Reading a minibinder interface one side chain at a time

An arginine on a strand of our target, a BON domain-containing protein, offers a binder three things at once: a positive charge, a long side chain to lean on, and a backbone available for hydrogen bonding. Nearby, a helix presents a mix of leucines and polar residues. An 83-residue minibinder covers this site with its N-terminal loop and two helices. All structures and binding outcomes here are computed, and none has been tested by experiment.

Target sequence: MNHSADTSCTYEFRVSGRLEPRWAAHFEGLTLAPGIDGTTSLRGELTDQAALHGVLQRLRDAGLSIIAVTRLDP

Starting binder sequence: DPNARPIPIEEALAAFRRIFGYFESLIKAGKLSPKGIRDYWQWIKDLVKVPIRAYREAGDEKSARQLEALARELGREAEKYIN

Computed backbone of the complex, before any changes:
Amino acid sequence: MNHSADTSCTYEFRVSGRLEPRWAAHFEGLTLAPGIDGTTSLRGELTDQAALHGVLQRLRDAGLSIIAVTRLDP
Amino acid sequence: DPNARPIPIEEALAAFRRIFGYFESLIKAGKLSPKGIRDYWQWIKDLVKVPIRAYREAGDEKSARQLEALARELGREAEKYIN
Repeated sequence: MNHSADTSCTYEFRVSGRLEPRWAAHFEGLTLAPGIDGTTSLRGELTDQAALHGVLQRLRDAGLSIIAVTRLDP
Repeated sequence: DPNARPIPIEEALAAFRRIFGYFESLIKAGKLSPKGIRDYWQWIKDLVKVPIRAYREAGDEKSARQLEALARELGREAEKYIN
């Protein structure tokens, strides 16, 4: 299997806490789902390592503790 | 999700090298106070434990050890900024 830089993968980020509305625009392209237990799930396709880093950085800026980061195999 | 997998080790290694590089760039640009440097490094340390735990839960001890080794390398580099 060829893992080119242009091959997107679906990632899921589970974070502790709720995403305040002012941060929602910073996660454009991801599906956000609040959890019953006060967690938030963000899921979507990311094209490369720079995109992955960008999401992690935005989560830090929002003050959310990251509980899990997974990749969903196609 | 039963189809979720830990991030492949090579992706995790690349991600943490990129994260650390950005951290260094903020320090060199004067954008972090001494407390900010300590807090940012603590965030990196906390973050790296997430995939390490996932590798161990999946029985992938080799990947866990590889990422731990990187974390130790980055920790030695972080000491240059922390006093």

Each trial makes one or two swaps in the running best, which at first is the starting binder.

Trial 1 evaluates Asp1→Tyr with Tyr40→Glu. This binder is predicted to bind far more weakly than the running best. Binder Asp1 forms a salt bridge with target Arg43, while binder Tyr40 hydrogen bonds to target Gln57 and rests against Arg60. The swaps remove a charge at one spot and a ring at the other. The variant cannot be placed reliably on the target, and either swap could be responsible.

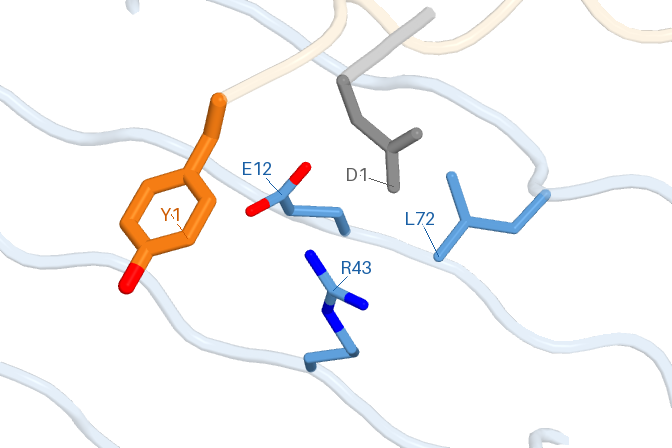
Asp1→Tyr overlaid on the earlier pose, with the old side chain in gray, the new one in orange, and target Glu12, Arg43 and Leu72 in blue. Throughout, dashed lines are the polar contacts of just the one model drawn; a bond that most other predictions lack is treated as absent in the text.

In the model for trial 2, Tyr40→Ser with Leu47→Glu appears to leave the binder much worse at binding. Serine is probably too short to reach target Gln57 and Arg60 as tyrosine does, and glutamate puts a charge where binder Leu47 meets the oily target Ile66. Both are plausible costs, though no dependable structure emerges to confirm them.

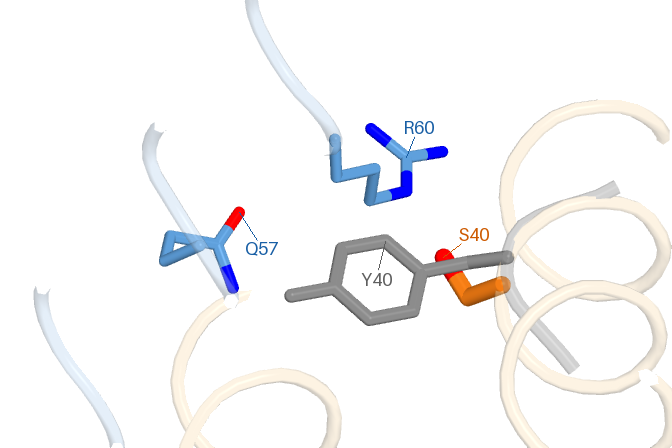
Tyr40→Ser overlaid on the earlier pose, beside target Gln57 and Arg60.

In trial 3, Asp1→Ser alone is likely a large setback. Serine cannot keep the salt bridge to target Arg43, although it also removes a negative charge near target Glu12. The lost attraction may outweigh the relieved repulsion in this particular binder, but the variant's position is too uncertain to tell.

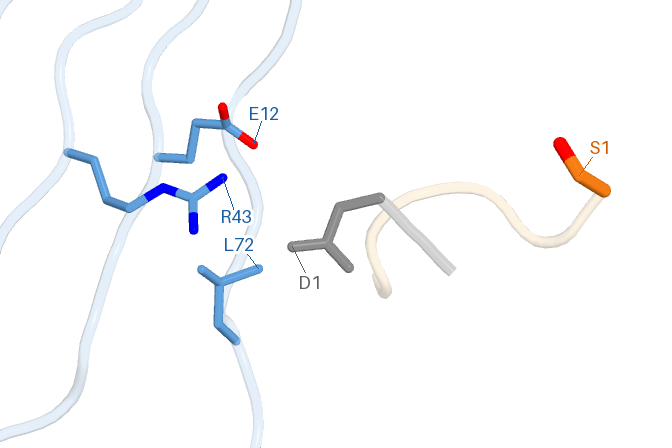
Asp1→Ser overlaid on the earlier pose, near target Glu12, Arg43 and Leu72.

One would expect trial 4, Ile7→Val with Glu11→Asn, to bind far more weakly than the running best. Binder Ile7 lies against target Val69, and binder Glu11, on the first helix, both hydrogen bonds to target Tyr11 and pairs with Arg71, the strand's arginine. Each replacement is shorter, and asparagine is uncharged too. The new contacts are unresolved, but lost reach and lost charge are reasonable suspects.

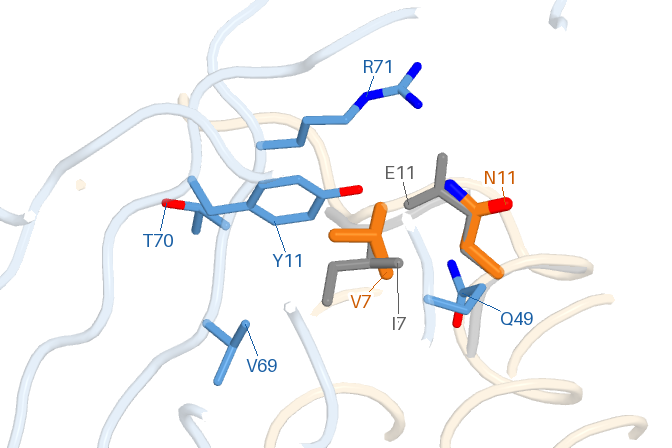
Ile7→Val and Glu11→Asn overlaid on the earlier pose, with target Tyr11, Val69 and Arg71 among their neighbors.

Trial 5, Ile7→Tyr, sharply weakens predicted binding. Isoleucine gives target Val69 a compact, nonpolar partner. Tyrosine is longer and carries a polar tip, so it may not fit between the binder's loop and the target's strand. The model finds no convincing way to seat this variant.

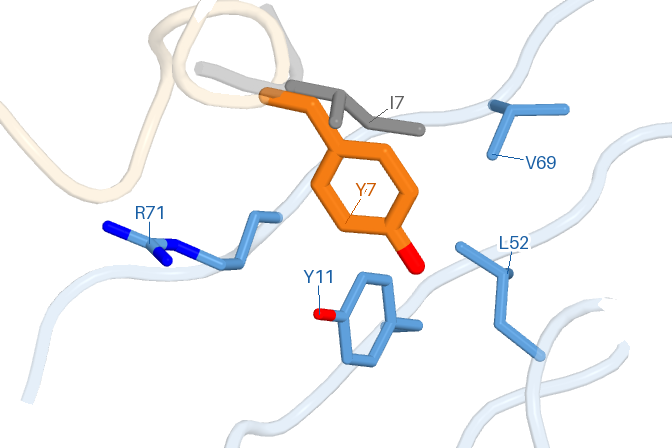
Ile7→Tyr overlaid on the earlier pose, amid target Tyr11, Leu52, Val69 and Arg71.

Basically, Tyr22→Arg in trial 6 pushes predicted binding far downward. Binder Tyr22, on the first helix, lays its ring against target His53 and Gln57. A flexible, charged arginine is presumably a poor substitute for that flat surface, although its own contacts cannot be established.

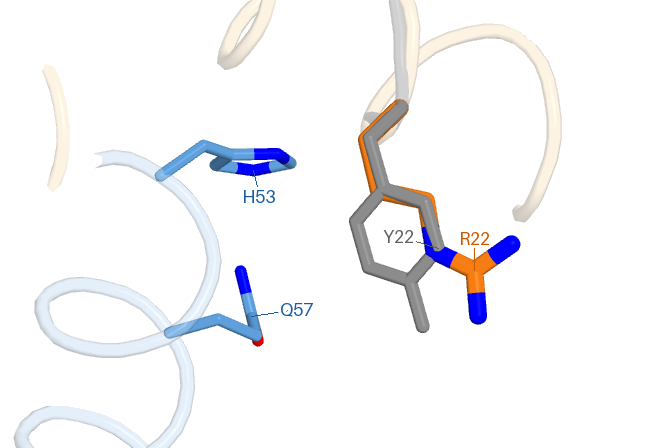
Tyr22→Arg overlaid on the earlier pose, next to target His53 and Gln57.

Trial 7 evaluates Arg5→Lys with Ala15→Leu. This binder is predicted to bind far more strongly than the running best. Binder Ala15 only grazes target Gln49 and Leu52, whereas leucine reaches Leu52, His53 and Leu56 on the target helix. Binder Leu47 also gains contact with target Leu56. In the loop, binder Lys5 keeps the backbone hydrogen bond to target Arg71 but loses the salt bridge to Asp73. Filling a hydrophobic gap seems the likelier source of the gain, though the swaps come together. Both are carried forward in the new running best.

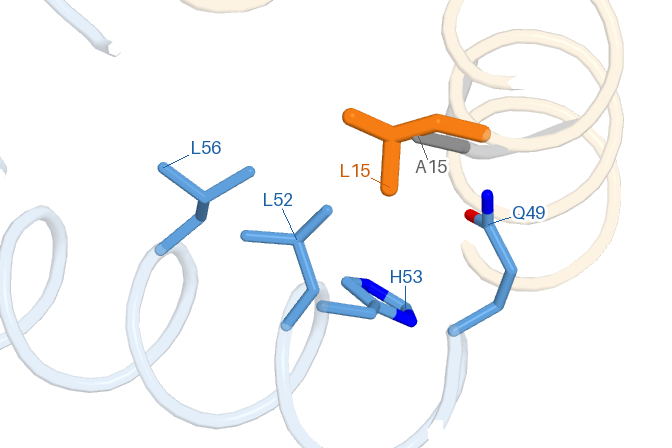
Ala15→Leu facing target Gln49, Leu52, His53 and Leu56.

As modeled, trial 8, Asn3→Met with Asp39→Trp, leaves the binder much worse at binding. Binder Asn3 makes a backbone hydrogen bond with target Asp73, and binder Asp39, on the second helix, just brushes target Arg60. Methionine could in principle keep a backbone bond, so these contacts do not explain the drop, and the variant yields no trustworthy new ones.

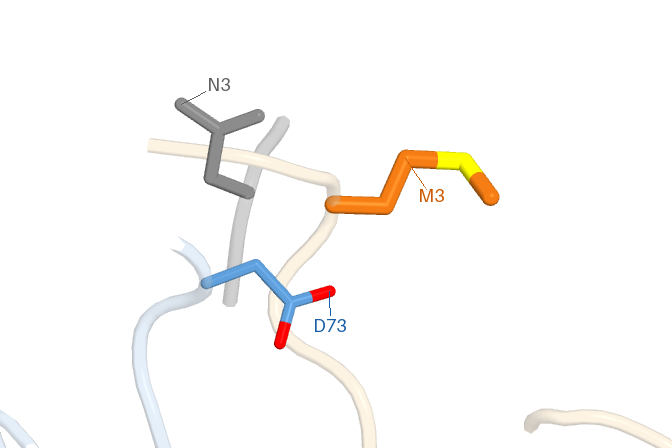
Asn3→Met overlaid on the earlier pose, by target Asp73.

Trial 9, Asn3→Ser with Tyr40→Lys, is likely a major setback. Lysine replaces the ring that meets target Gln57 and Arg60 with a positive charge that Arg60 could repel. Serine might also change the loop's shape near target Asp73. With the variant's placement uncertain, the two effects cannot be separated.

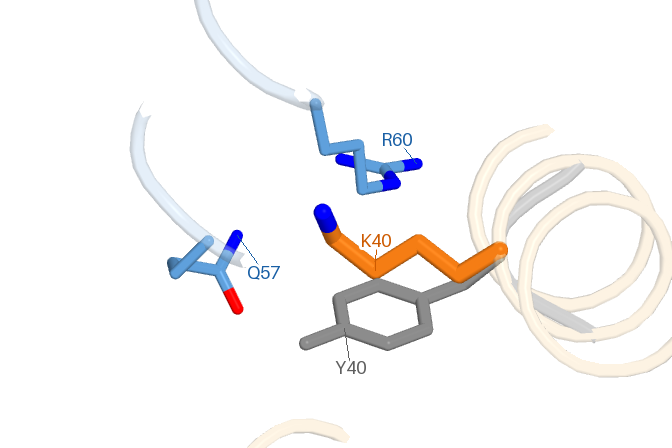
Tyr40→Lys overlaid on the earlier pose, beside target Gln57 and Arg60.

One would expect the Leu15→Thr variant of trial 10 to bind much more weakly than the running best. Threonine is shorter and more polar than leucine and probably cannot cover target Leu52, His53 and Leu56. No clear bound arrangement emerges. Because this swap stands alone, it shows that the prediction depends heavily on binder position 15.

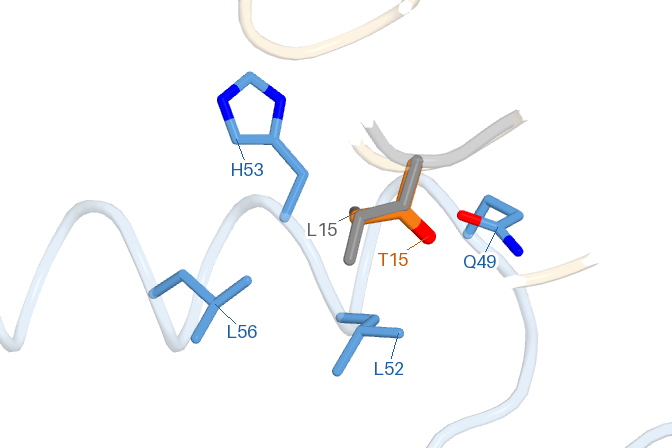
Leu15→Thr overlaid on the earlier pose, facing target Gln49, Leu52, His53 and Leu56.

In trial 11, Pro8→Val with Glu11→Leu greatly weakens computed binding. Binder Pro8 leans on target Arg71, and binder Glu11 links to target Tyr11, Gln49 and Arg71. A leucine side chain can form neither hydrogen bonds nor salt bridges, and valine lacks proline's rigidity. Either loss might be why the model cannot settle on a complex.

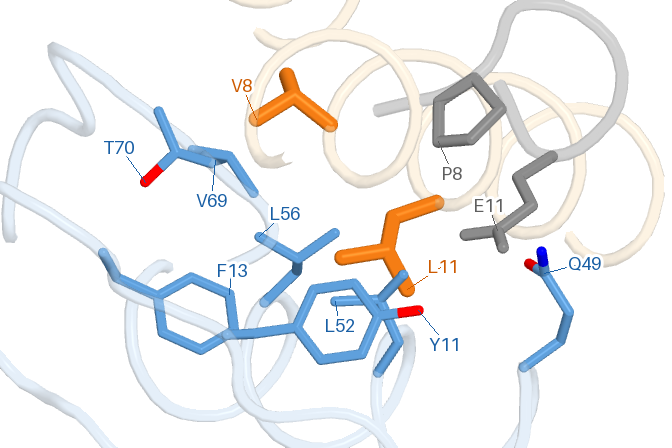
Glu11→Leu and Pro8→Val overlaid on the earlier pose, with target residues including Tyr11, Gln49 and Val69.

Trial 12, Asp1→Gln with Lys5→Trp, pushes predicted binding steeply downward. Glutamine gives up the salt bridge to target Arg43. Binder Lys5 holds target Arg71 through the backbone, and a bulky tryptophan might disturb that alignment. Both ideas are tentative, since the variant's geometry is unreliable.

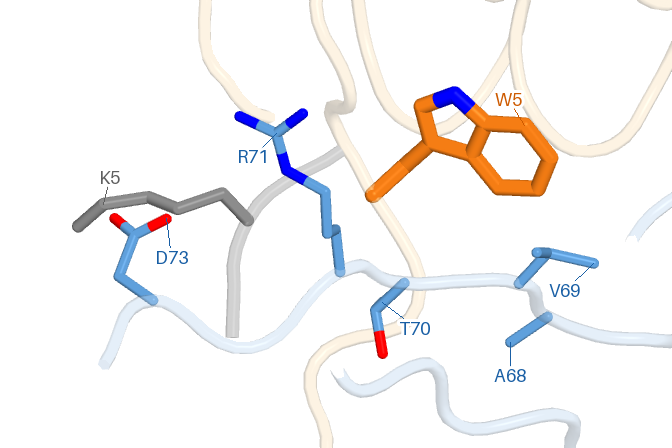
Lys5→Trp overlaid on the earlier pose, along target Ala68, Val69, Thr70, Arg71 and Asp73.

Trial 13 evaluates Arg18→Thr with Ile19→Asn. This binder is predicted to bind far more weakly than the running best. On the first helix, binder Arg18 stretches across target Gln49, Ala50 and His53, and binder Ile19 presses on the same histidine. A short threonine and a polar asparagine would plausibly uncover much of that surface, though where they end up is unknown.

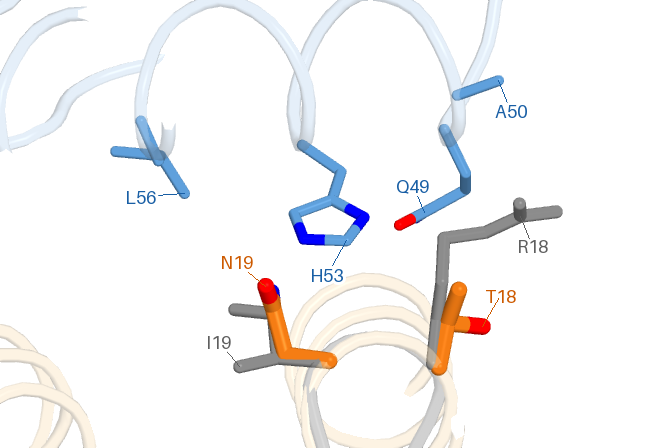
Ile19→Asn and Arg18→Thr overlaid on the earlier pose, opposite target Gln49, Ala50, His53 and Leu56.

In the model for trial 14, Trp43→Glu appears to leave the binder far worse at binding. From the second helix, binder Trp43 spreads its broad ring over target Leu56 and Arg60. Glutamate might look like a natural partner for arginine, yet no credible complex results. This patch seems to need nonpolar coverage more than an opposite charge.

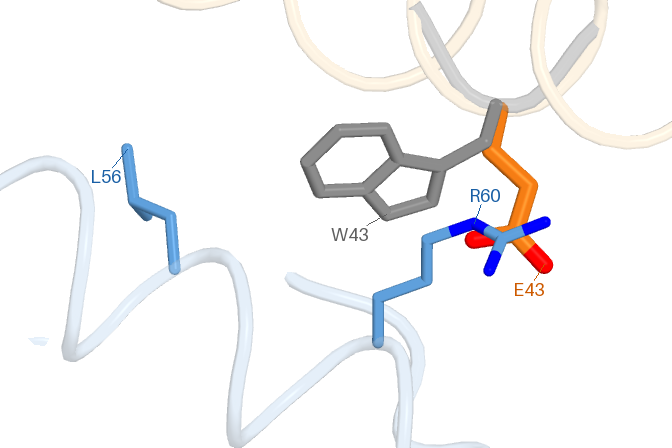
Trp43→Glu overlaid on the earlier pose, near target Leu56 and Arg60.

Trial 15, Asp1→Thr with Ala14→Ile, is likely a wash. Binder Thr1 trades the salt bridge to target Arg43 for a glancing touch, and binder Ile14 meets target Gln49 as alanine does, its extra bulk finding no new partner. The bridge appears dispensable here, unless the two swaps offset each other. Neither is kept.

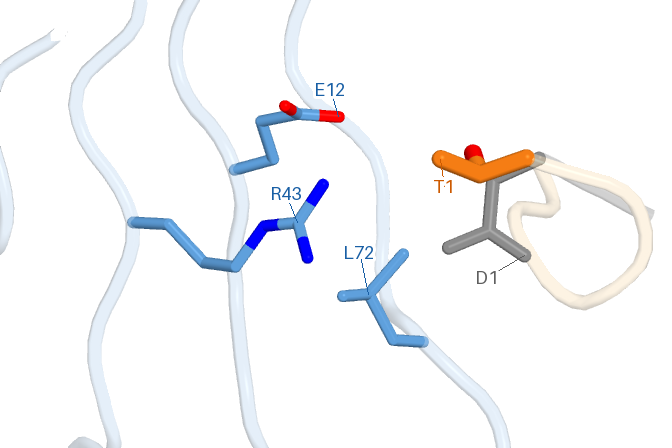
Asp1→Thr near target Glu12, Arg43 and Leu72.

One would expect Glu11→Arg, in trial 16, to give much weaker binding than the running best. Binder Glu11's links to target Tyr11, Gln49 and Arg71 disappear, and the new arginine pairs with target Glu28, outside the original site. Binder Asn3 loses its backbone bond to target Asp73, and binder Arg18 leaves target Gln49. Repulsion from target Arg71 may be displacing the binder, so a new salt bridge need not mean a better interface.

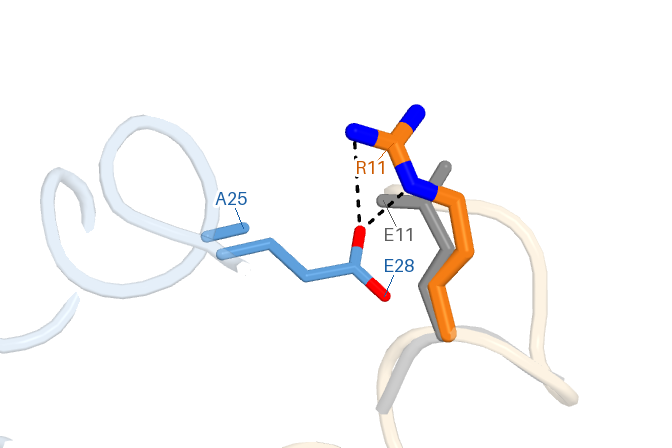
Glu11→Arg near target Ala25 and Glu28, with the old binder overlaid on the new pose.

In trial 17, Pro51→Phe improves predicted binding. Binder Pro51, on the second helix, has no consistent contact with the target, whereas phenylalanine reaches target Val69. Binder Ile7 also gains contact with target Arg71. The ring probably helps by covering more hydrophobic surface on the strand, and removing a proline may suit the helix too. This variant becomes the running best.

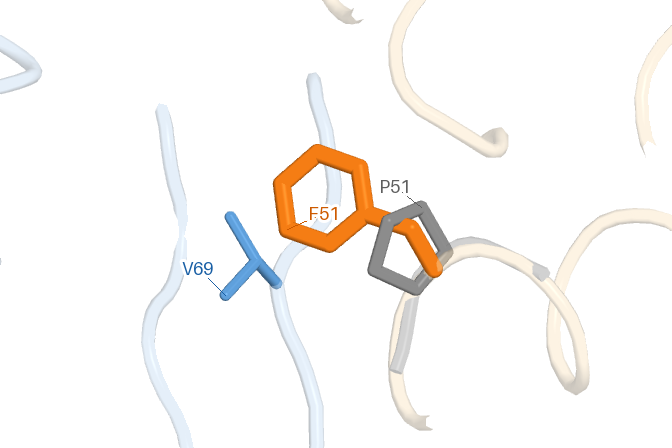
Pro51→Phe beside target Val69.

Basically, Asp1→Ser with Lys5→Arg in trial 18 moves predicted binding almost nowhere. Binder Ser1 only skims target Arg43 and Leu72, while binder Arg5 keeps the backbone bond to target Arg71 and adds a salt bridge to Asp73. One bridge may replace the other. But trial 3 also has Ser1 and Arg5 and fares badly, which suggests that binder Leu15 and Phe51 together make the interface more forgiving. The running best is unchanged.

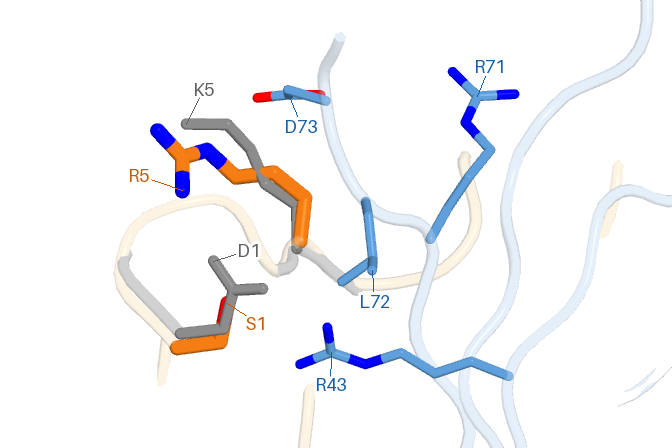
Lys5→Arg and Asp1→Ser with target Arg43, Arg71, Leu72 and Asp73.

Trial 19 evaluates Asp1→Pro with Ile19→Val. This binder is predicted to bind about as strongly as the running best. Proline gives up the bridge to target Arg43 and rests on target Glu12, while the smaller valine still reaches target His53. Binder Asn3 picks up contacts with target Leu72 and Asp73, including a hydrogen bond, which may compensate. Neither swap is carried forward.

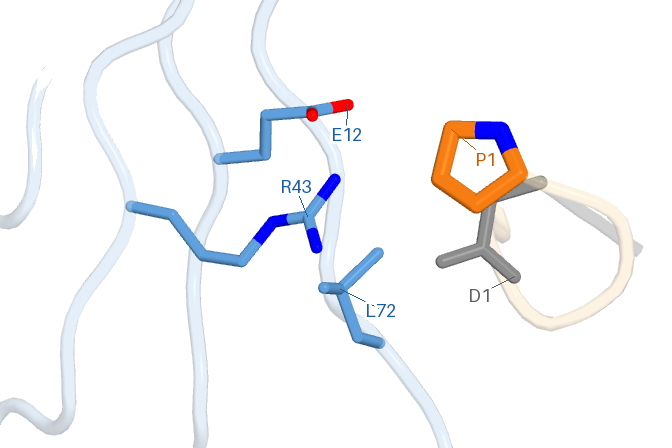
Asp1→Pro near target Glu12, Arg43 and Leu72.

The best design overall is that of trial 17, carrying Arg5→Lys, Ala15→Leu and Pro51→Phe. It is predicted to bind far better than the starting binder, and its interface is modeled with confidence.

Final binder sequence: DPNAKPIPIEEALALFRRIFGYFESLIKAGKLSPKGIRDYWQWIKDLVKVFIRAYREAGDEKSARQLEALARELGREAEKYIN

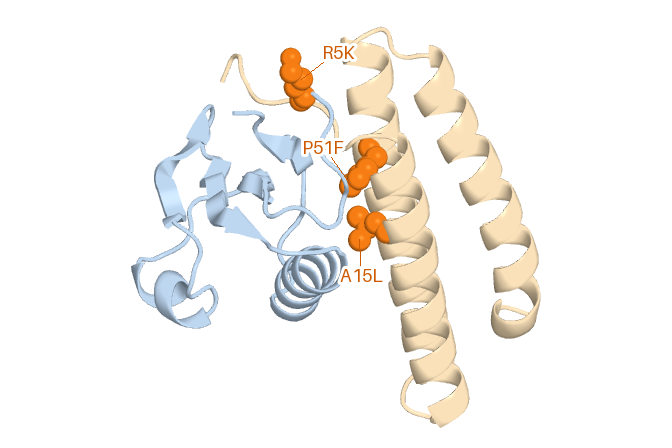
The final complex, with the target in pale blue, the binder in pale orange, and the side chains from Arg5→Lys, Ala15→Leu and Pro51→Phe as orange spheres.

For this target, the predictions favor a well-filled hydrophobic center: binder Leu15 against target Leu52, His53 and Leu56, binder Trp43 over target Leu56 and Arg60, and the binder's compact Ile7 and aromatic Phe51 on target Val69. They also favor a ring at binder position 22, against target His53 and Gln57, and a negative charge at binder position 11, facing target Tyr11 and Arg71. The binder's long Arg18, nonpolar Ile19 and Leu47, and aromatic Tyr40 look worth keeping, though that evidence comes from paired swaps.

The favored loop keeps its backbone hydrogen bonds to target Arg71 and Asp73, with lysine or arginine at binder position 5, and binder position 1 has some freedom once the center is filled. The predictions argue against a positive charge at binder position 11, a tyrosine's bulk at 7, a small polar residue at 15, and charged replacements for the aromatic rings that cover the target helix.